Interviewer: Which surface of the target does the binder cover?

Designer: The target is a PDZ domain-containing protein from Emiliania huxleyi. The binder, a 74-residue minibinder, lays two helices across its strands and neighbouring loops, and reaches toward its acidic N-terminal stretch. All the structures here are computed, and every verdict rests on a prediction of the interface, not a measured affinity.

Interviewer: The target's sequence is MCEDEEGDEDGADEDDELPAAEMKKMKKRNVTLTLERIDGSLGIAVAGNQVTAVHKNGAGEAAGLEIGDLITEVNGKDTHLDTFGSLLPKDKTKPIKLRVVRLDAL

The starting binder's sequence is MEERRRRLREAIERFEREFAANREIRLERFRRYVRERGGRVSRRAIRRFLRLLEEMKQEYLEGLRRRFGFPSHD

In silico complex, binder last:
Amino acid sequence: MCEDEEGDEDGADEDDELPAAEMKKMKKRNVTLTLERIDGSLGIAVAGNQVTAVHKNGAGEAAGLEIGDLITEVNGKDTHLDTFGSLLPKDKTKPIKLRVVRLDAL
Amino acid sequence: MEERRRRLREAIERFEREFAANREIRLERFRRYVRERGGRVSRRAIRRFLRLLEEMKQEYLEGLRRRFGFPSHD
Repeated sequence: MCEDEEGDEDGADEDDELPAAEMKKMKKRNVTLTLERIDGSLGIAVAGNQVTAVHKNGAGEAAGLEIGDLITEVNGKDTHLDTFGSLLPKDKTKPIKLRVVRLDAL
Repeated sequence: MEERRRRLREAIERFEREFAANREIRLERFRRYVRERGGRVSRRAIRRFLRLLEEMKQEYLEGLRRRFGFPSHD
């Protein structure tokens, strides 16, 4: 029996299961990465500007991308103004400099 | 001015739609993170994570407003 059978009220927040120190470790951070296509492939899946998959042994993994990364810049251009896919260089041999926001626990 | 406001509204709506669609993927990563450290994934832990996620969303939206020339509180 791992769960209560009754519906819980979340108003009792004095007893956090995740300690305050652990919550302090979870932060937003900016990460700059260089993505180099392997056989023309990024090695990741995205939804909008958010990474949803990182393929094993792919370019995204080699660059250090992680699931949940929010891509905010591509080669110095904001994803605020243009979509991620539209910012990719057509020359697939060109490196792609990415800035991502990552919600991470250290 | 009115054109910039419309464009900003559209950009916000698009981002929020995409951000919401990826909520489940981020929750799955968070659950894995907690379990790998021997912790329990409680509803309180999930709620705190969602609050941090909301902060990340709002910071991106602030950047969006700034790009369109609409500072939040300046």

Each step is compared with the parent, the best design so far. What does Arg26→Met do in the binder's first helix?

Designer: Predicted binding is improved, and the replacement is carried forward. Arginine hydrogen-bonds to the target's Gln50 and Gly68 backbone. Methionine gives up those bonds, stays against Gly68 and reaches the target's Leu106. An uncharged, greasy side chain probably suits this spot better than a charge that is costly to shield from water.

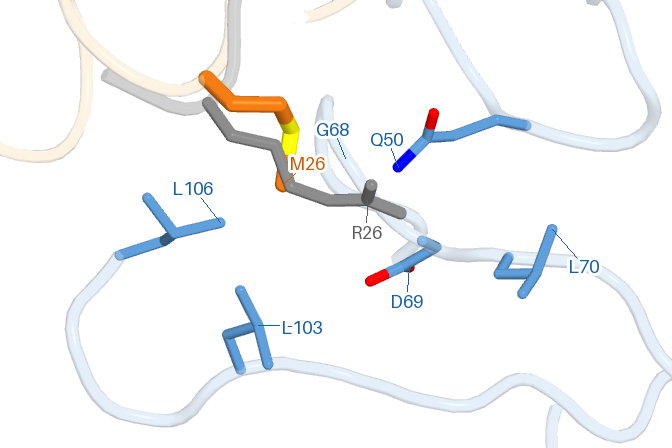
Arg26→Met near the target's Gln50, Gly68 and Leu106, with the old side chain gray, the new one orange and target residues blue. In every panel, a dashed line is a polar contact in that particular model; the text goes by what most predictions agree on, which may be fewer bonds.

Interviewer: What about Gly39→Leu, in the loop between the binder's helices?

Designer: It is expected to enhance affinity, so it joins the parent. Glycine only grazes the target's Asp16, whereas leucine lies against Asp16, Glu17 and Leu18. The binder's neighbouring Arg40 also gains a salt bridge to Glu17. Adding a side chain seems to give the target's acidic stretch something to settle against.

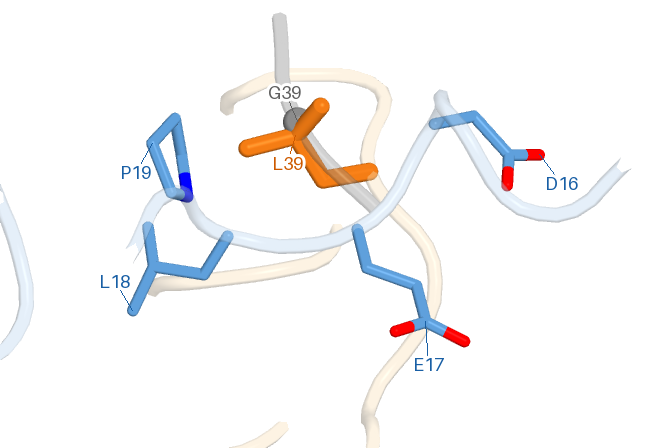
Gly39→Leu with the target's Asp16, Glu17, Leu18 and Pro19.

Interviewer: And Asn22→Val, in the first helix?

Designer: Valine outperforms asparagine in silico and is kept. Asparagine hydrogen-bonds to the target's Gln50 and Ala47 backbone, while valine simply rests on Gln50. Nearby contacts shift, with the binder's Arg29 losing its salt bridge to the target's Glu66. A compact nonpolar fit may be worth more here than hydrogen bonds that water could supply equally well.

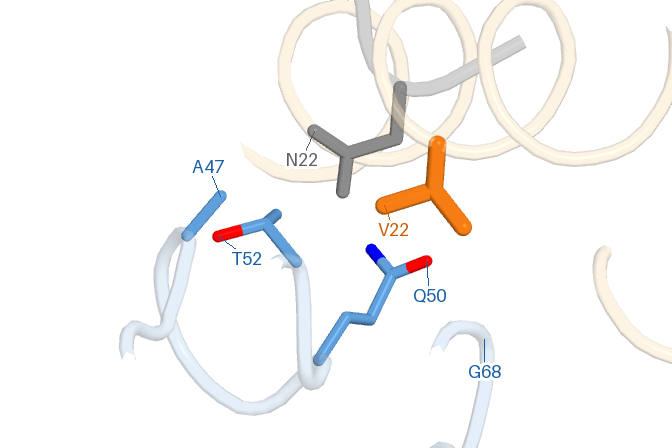
Asn22→Val with the target's Ala47, Gln50, Thr52 and Gly68.

Interviewer: How does Arg40→Ala in the loop fare together with Ala45→Val in the second helix?

Designer: The pair is predicted to impair binding, and the parent stands. Arg40 touches the target's Asp16 and shares a backbone-to-backbone hydrogen bond with it, but alanine holds no lasting contact. Valine meets the target's Leu18, Met23 and Met26, more than Ala45 does. A loosened loop or crowding by valine could be responsible; this step cannot separate them.

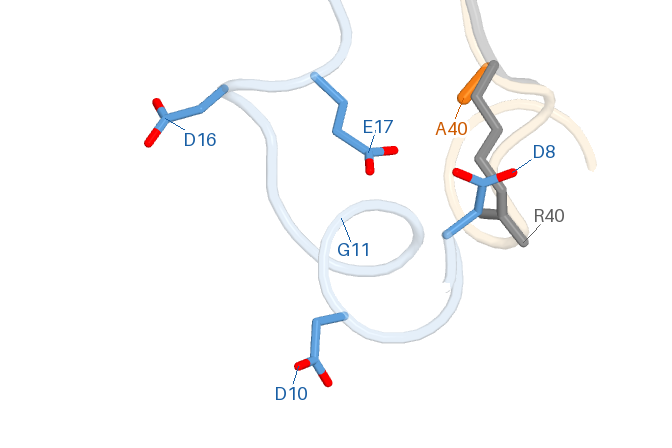
Arg40→Ala with the target's Asp16 and Glu17.

Interviewer: What happens with Arg40→His alone?

Designer: Predicted binding is unchanged, so arginine stays. Histidine keeps both the backbone hydrogen bond and the contact with the target's Asp16, which suggests that arginine's full positive charge is dispensable.

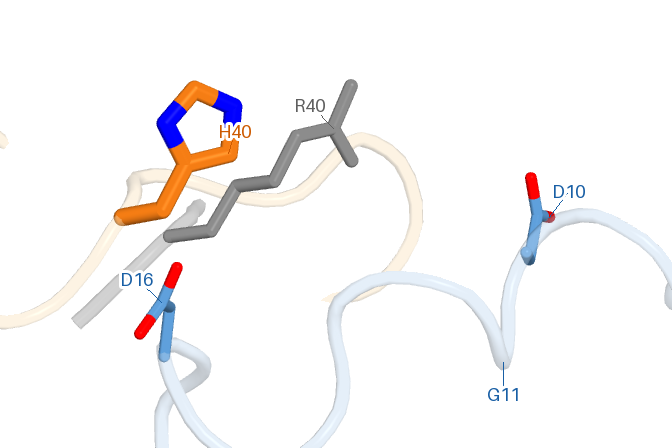
Arg40→His with the target's Asp10, Gly11 and Asp16.

Interviewer: The next step combines Tyr33→Ile in the first helix with Leu64→Ile in the second. What comes of it?

Designer: Together they are predicted to improve binding, and both enter the parent. Each isoleucine keeps its predecessor's partner on the target, Leu106 for position 33 and His80 for position 64. The binder's Arg37 gains contact with Leu106, while its Tyr60 loses a backbone hydrogen bond to His80. A snugger fit around Leu106 is possible, but the contacts explain little, and neither replacement can claim the credit alone.

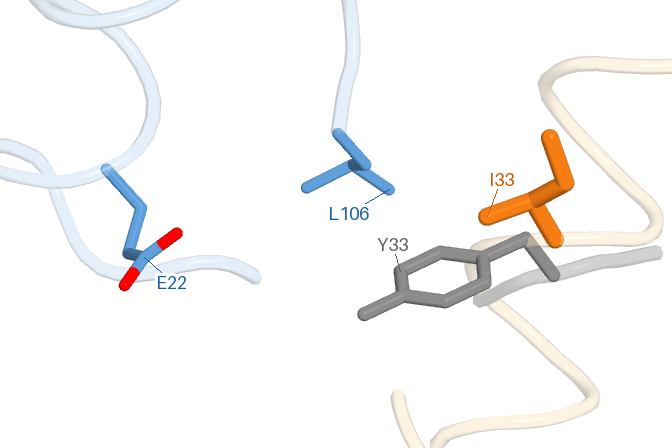
Tyr33→Ile with the target's Glu22 and Leu106.

Interviewer: What does Glu36→Ala do, late in the first helix?

Designer: It leaves predicted binding where it is and is not adopted. Neither side chain has a persistent contact with the target, so this charge appears to matter little to the interface.

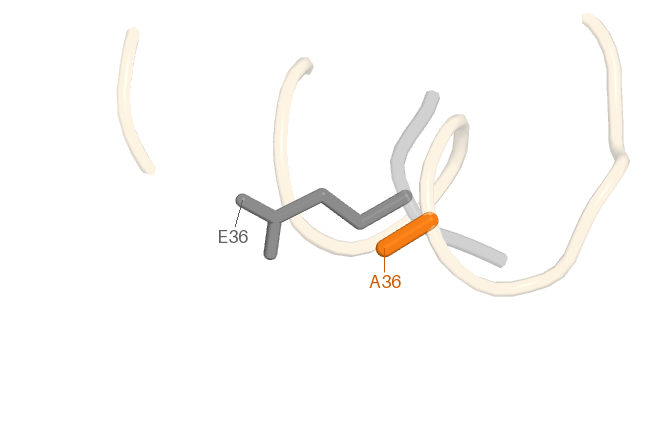
Glu36→Ala, with no target residue close enough to draw.

Interviewer: And Met26→Glu in the first helix, with Arg44→Leu in the second?

Designer: Predicted binding is sharply reduced, and both are dropped. The binder's Met26 sits against the target's Gly68 and Leu103, and glutamate retains only Gly68. Position 44 touches the target's Met23 as either residue. I suspect the cost of placing a carboxylate on a largely nonpolar patch, though Leu44 may contribute.

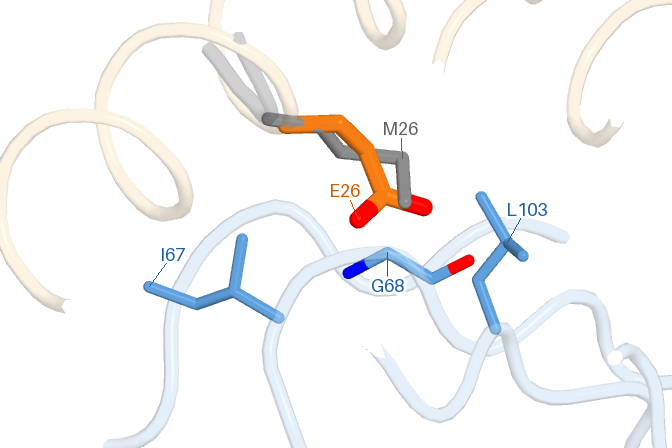
Met26→Glu with the target's Ile67, Gly68 and Leu103.

Interviewer: How does Ala45→Lys fare by itself?

Designer: It underperforms in silico, so alanine remains. Alanine nestles against the target's Met23. Lysine instead reaches Leu18 and Asp16, forming a salt bridge and a hydrogen bond to the Asp16 backbone. Meanwhile, the binder's Ile33, Arg44 and Glu55 lose their contacts with the target's Leu106, Met23 and Lys28, respectively. The longer side chain apparently disturbs the fit more than its new bonds repay.

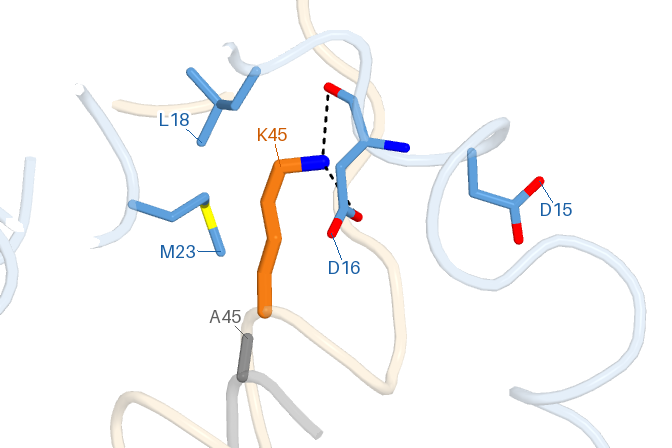
Ala45→Lys with the target's Asp16, Leu18 and Met23.

Interviewer: What about Arg31→Lys, in the first helix?

Designer: Expected affinity holds level, and the parent is retained. Neither residue engages the target steadily, and the charge is conserved. A salt bridge appears between the binder's Arg40 and the target's Asp16, without evident benefit.

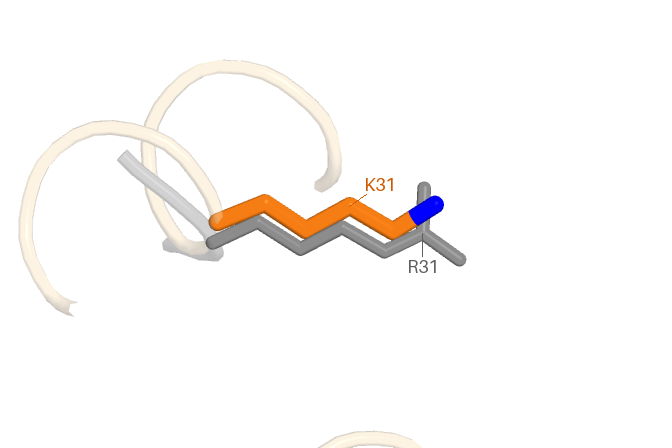
Arg31→Lys, with no target residue near enough to show.

Interviewer: What is the result of Tyr60→Glu, in the second helix?

Designer: That replacement is expected to reduce affinity and is set aside. Tyrosine lies against the target's Leu70, Thr72 and His80 and hydrogen-bonds to Asn49 and Thr79. Glutamate keeps the Leu70 contact and hydrogen-bonds to His80, but loses the rest, and the binder's Phe15 also parts from Leu70. The broad ring with its polar tip probably fills this site in a way a carboxylate cannot.

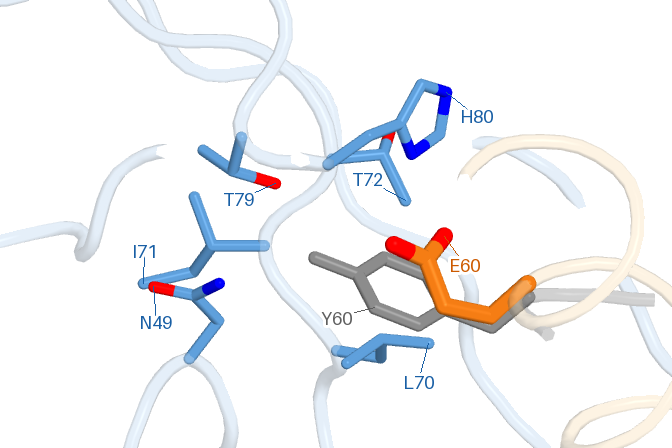
Tyr60→Glu with the target's Asn49, Leu70, Thr72, Thr79 and His80.

Interviewer: And Glu18→Asn, in the first helix?

Designer: It performs about like the parent in silico and is not carried forward. Both side chains touch the target's Ala47, so that contact does not seem to need a negative charge.

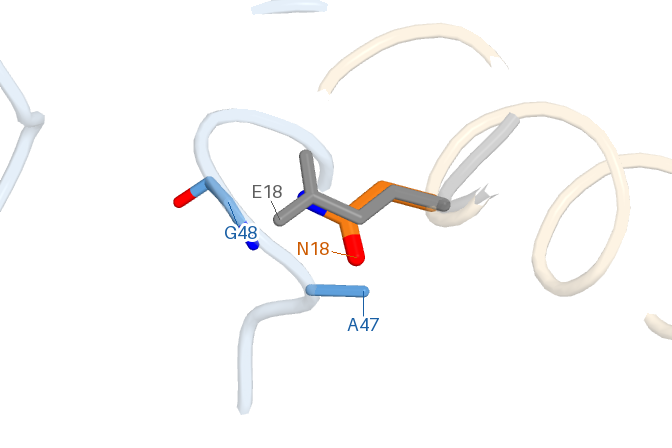
Glu18→Asn with the target's Ala47 and Gly48.

Interviewer: Back in the loop, what does Arg40→Lys do?

Designer: Predicted binding is essentially unchanged, so Arg40 remains. Lysine trades a salt bridge with the target's Glu17 for one with Asp13 and preserves the backbone hydrogen bond to Asp16. Arginine, histidine and lysine all keep that bond, which may matter more than any particular charge pairing.

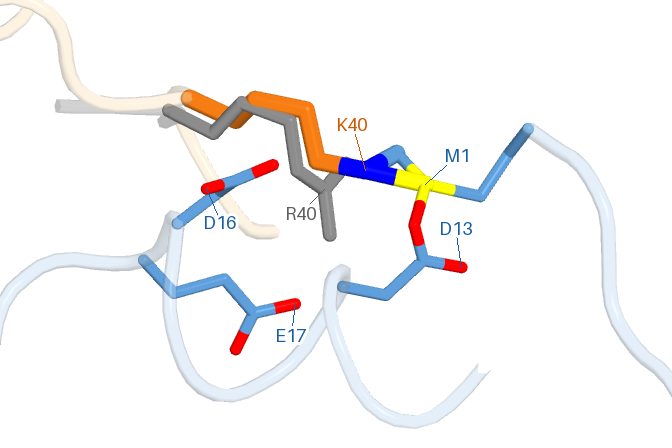
Arg40→Lys with the target's Asp13, Asp16 and Glu17.

Interviewer: What if Ala21→Gln in the first helix accompanies Ala45→Lys?

Designer: Predicted binding is reduced, and neither is kept. Glutamine just brushes the target's Ala47, where Ala21 has no stable contact. Lysine here stays against the target's Met23, as Ala45 does, but the binder's Arg37 loses the target's Glu22 and Leu106, and its Phe15 loses Leu70. Since Lys45 also underperforms in silico alone, it is the likelier cause.

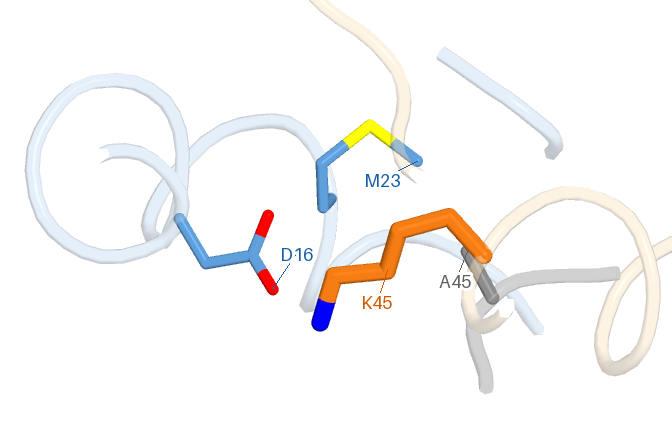
Ala45→Lys with the target's Asp16 and Met23.

Interviewer: How about Val22→Tyr with Ile64→Leu?

Designer: The combination underperforms by a wide margin in silico, and the parent stands. Tyrosine keeps valine's contact with the target's Gln50 and adds Gly68, including a hydrogen bond to its backbone. Yet the binder's Phe15, Glu18 and Phe19 lose the target's Leu70, Ala47 and Gln50, respectively. Position 64 touches the target's His80 either way. The bulky ring may lever the first helix away, although the return to leucine is not tested separately.

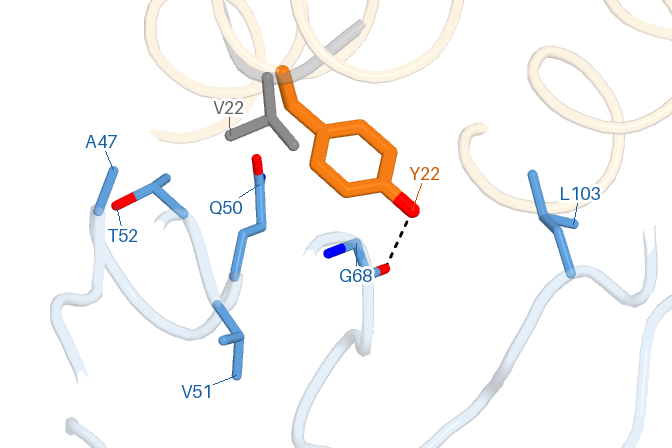
Val22→Tyr with the target's Ala47, Gln50, Thr52 and Gly68.

Interviewer: What comes of Glu2→Arg and Met26→Leu, both in the first helix?

Designer: Expected affinity is about the same, and neither is adopted. Position 2 makes no lasting target contact as either residue. Leucine stays on the target's Gly68 and touches Ile67 in place of Leu103. This suggests that nonpolar character matters more at binder position 26 than reaching Leu103.

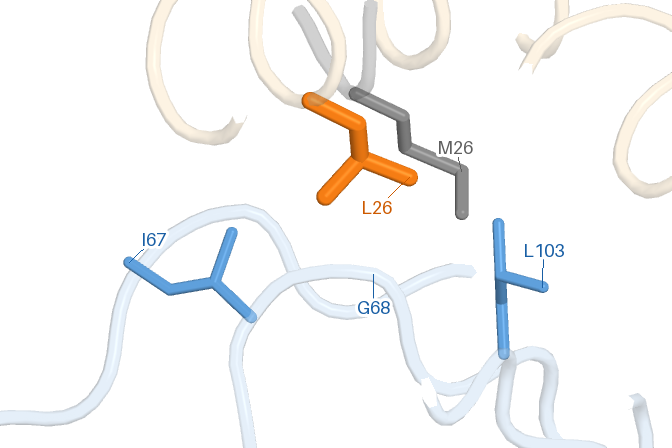
Met26→Leu with the target's Ile67, Gly68 and Leu103.

Interviewer: And Leu39→His, in the loop?

Designer: There is no real change in predicted binding, so leucine stays. Histidine keeps the contacts with the target's Glu17 and Leu18, exchanges Asp16 for Pro19 and hydrogen-bonds to the Glu17 backbone. The site seems to reward a substantial side chain without requiring a purely greasy one.

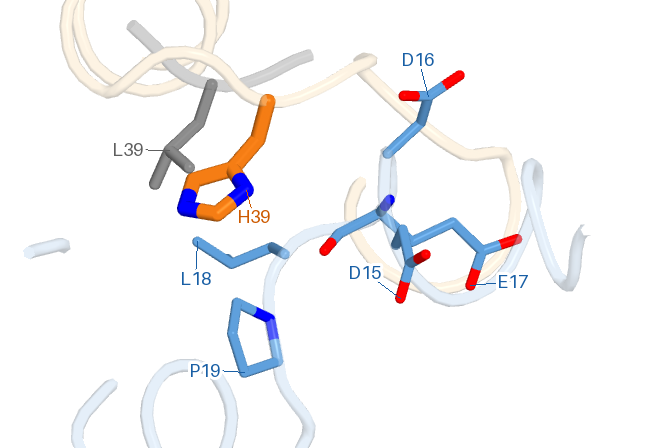
Leu39→His with the target's Asp16, Glu17, Leu18 and Pro19.

Interviewer: Which design is best overall?

Designer: The one carrying Arg26→Met, Gly39→Leu, Asn22→Val, Tyr33→Ile and Leu64→Ile. Its predicted binding is greatly improved over the start, and its interface is modelled with confidence.

Its sequence is MEERRRRLREAIERFEREFAAVREIMLERFRRIVRERGLRVSRRAIRRFLRLLEEMKQEYLEGIRRRFGFPSHD

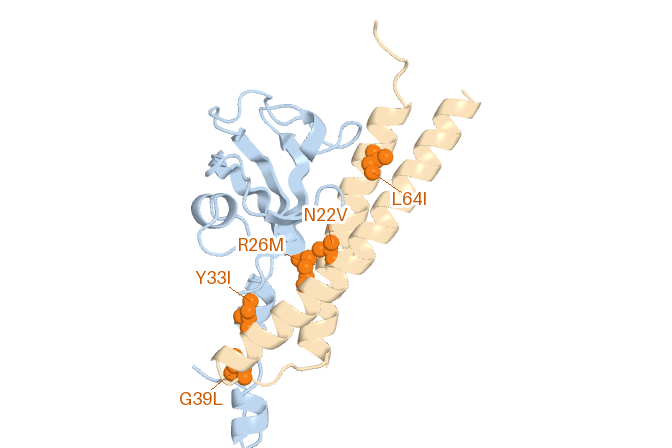
The final complex, with the target pale blue, the binder pale orange and side chains that differ from the start as orange spheres.

Interviewer: So what does this target want from a binder?

Designer: In the first helix, the predictions favor a compact nonpolar residue at binder position 22, against the target's Gln50, and methionine or leucine at 26, over its Gly68. Isoleucines at 33 and 64, facing its Leu106 and His80, are favored as a pair. In the loop, they favor leucine or histidine at 39, and a residue at 40 that preserves the backbone bond to the target's Asp16.

In the second helix, they favor a small alanine at 45, beside the target's Met23, and tyrosine at 60, across its Leu70, Thr72 and His80. The binder's Phe49, Leu52, Leu53 and Met56 cover the target's Val101 and Leu103 patch, while its Glu55 and Glu59 pair with the target's Lys28 and its Arg67 with Asp78, though no step tests these positions.

The predictions argue against glutamate at 60 and lysine at 45 and, less certainly because they come in paired replacements, against glutamate at 26, a large ring at 22, and alanine at 40 with valine at 45. An extra hydrogen bond or salt bridge is not expected to help if making it unsettles the surrounding fit.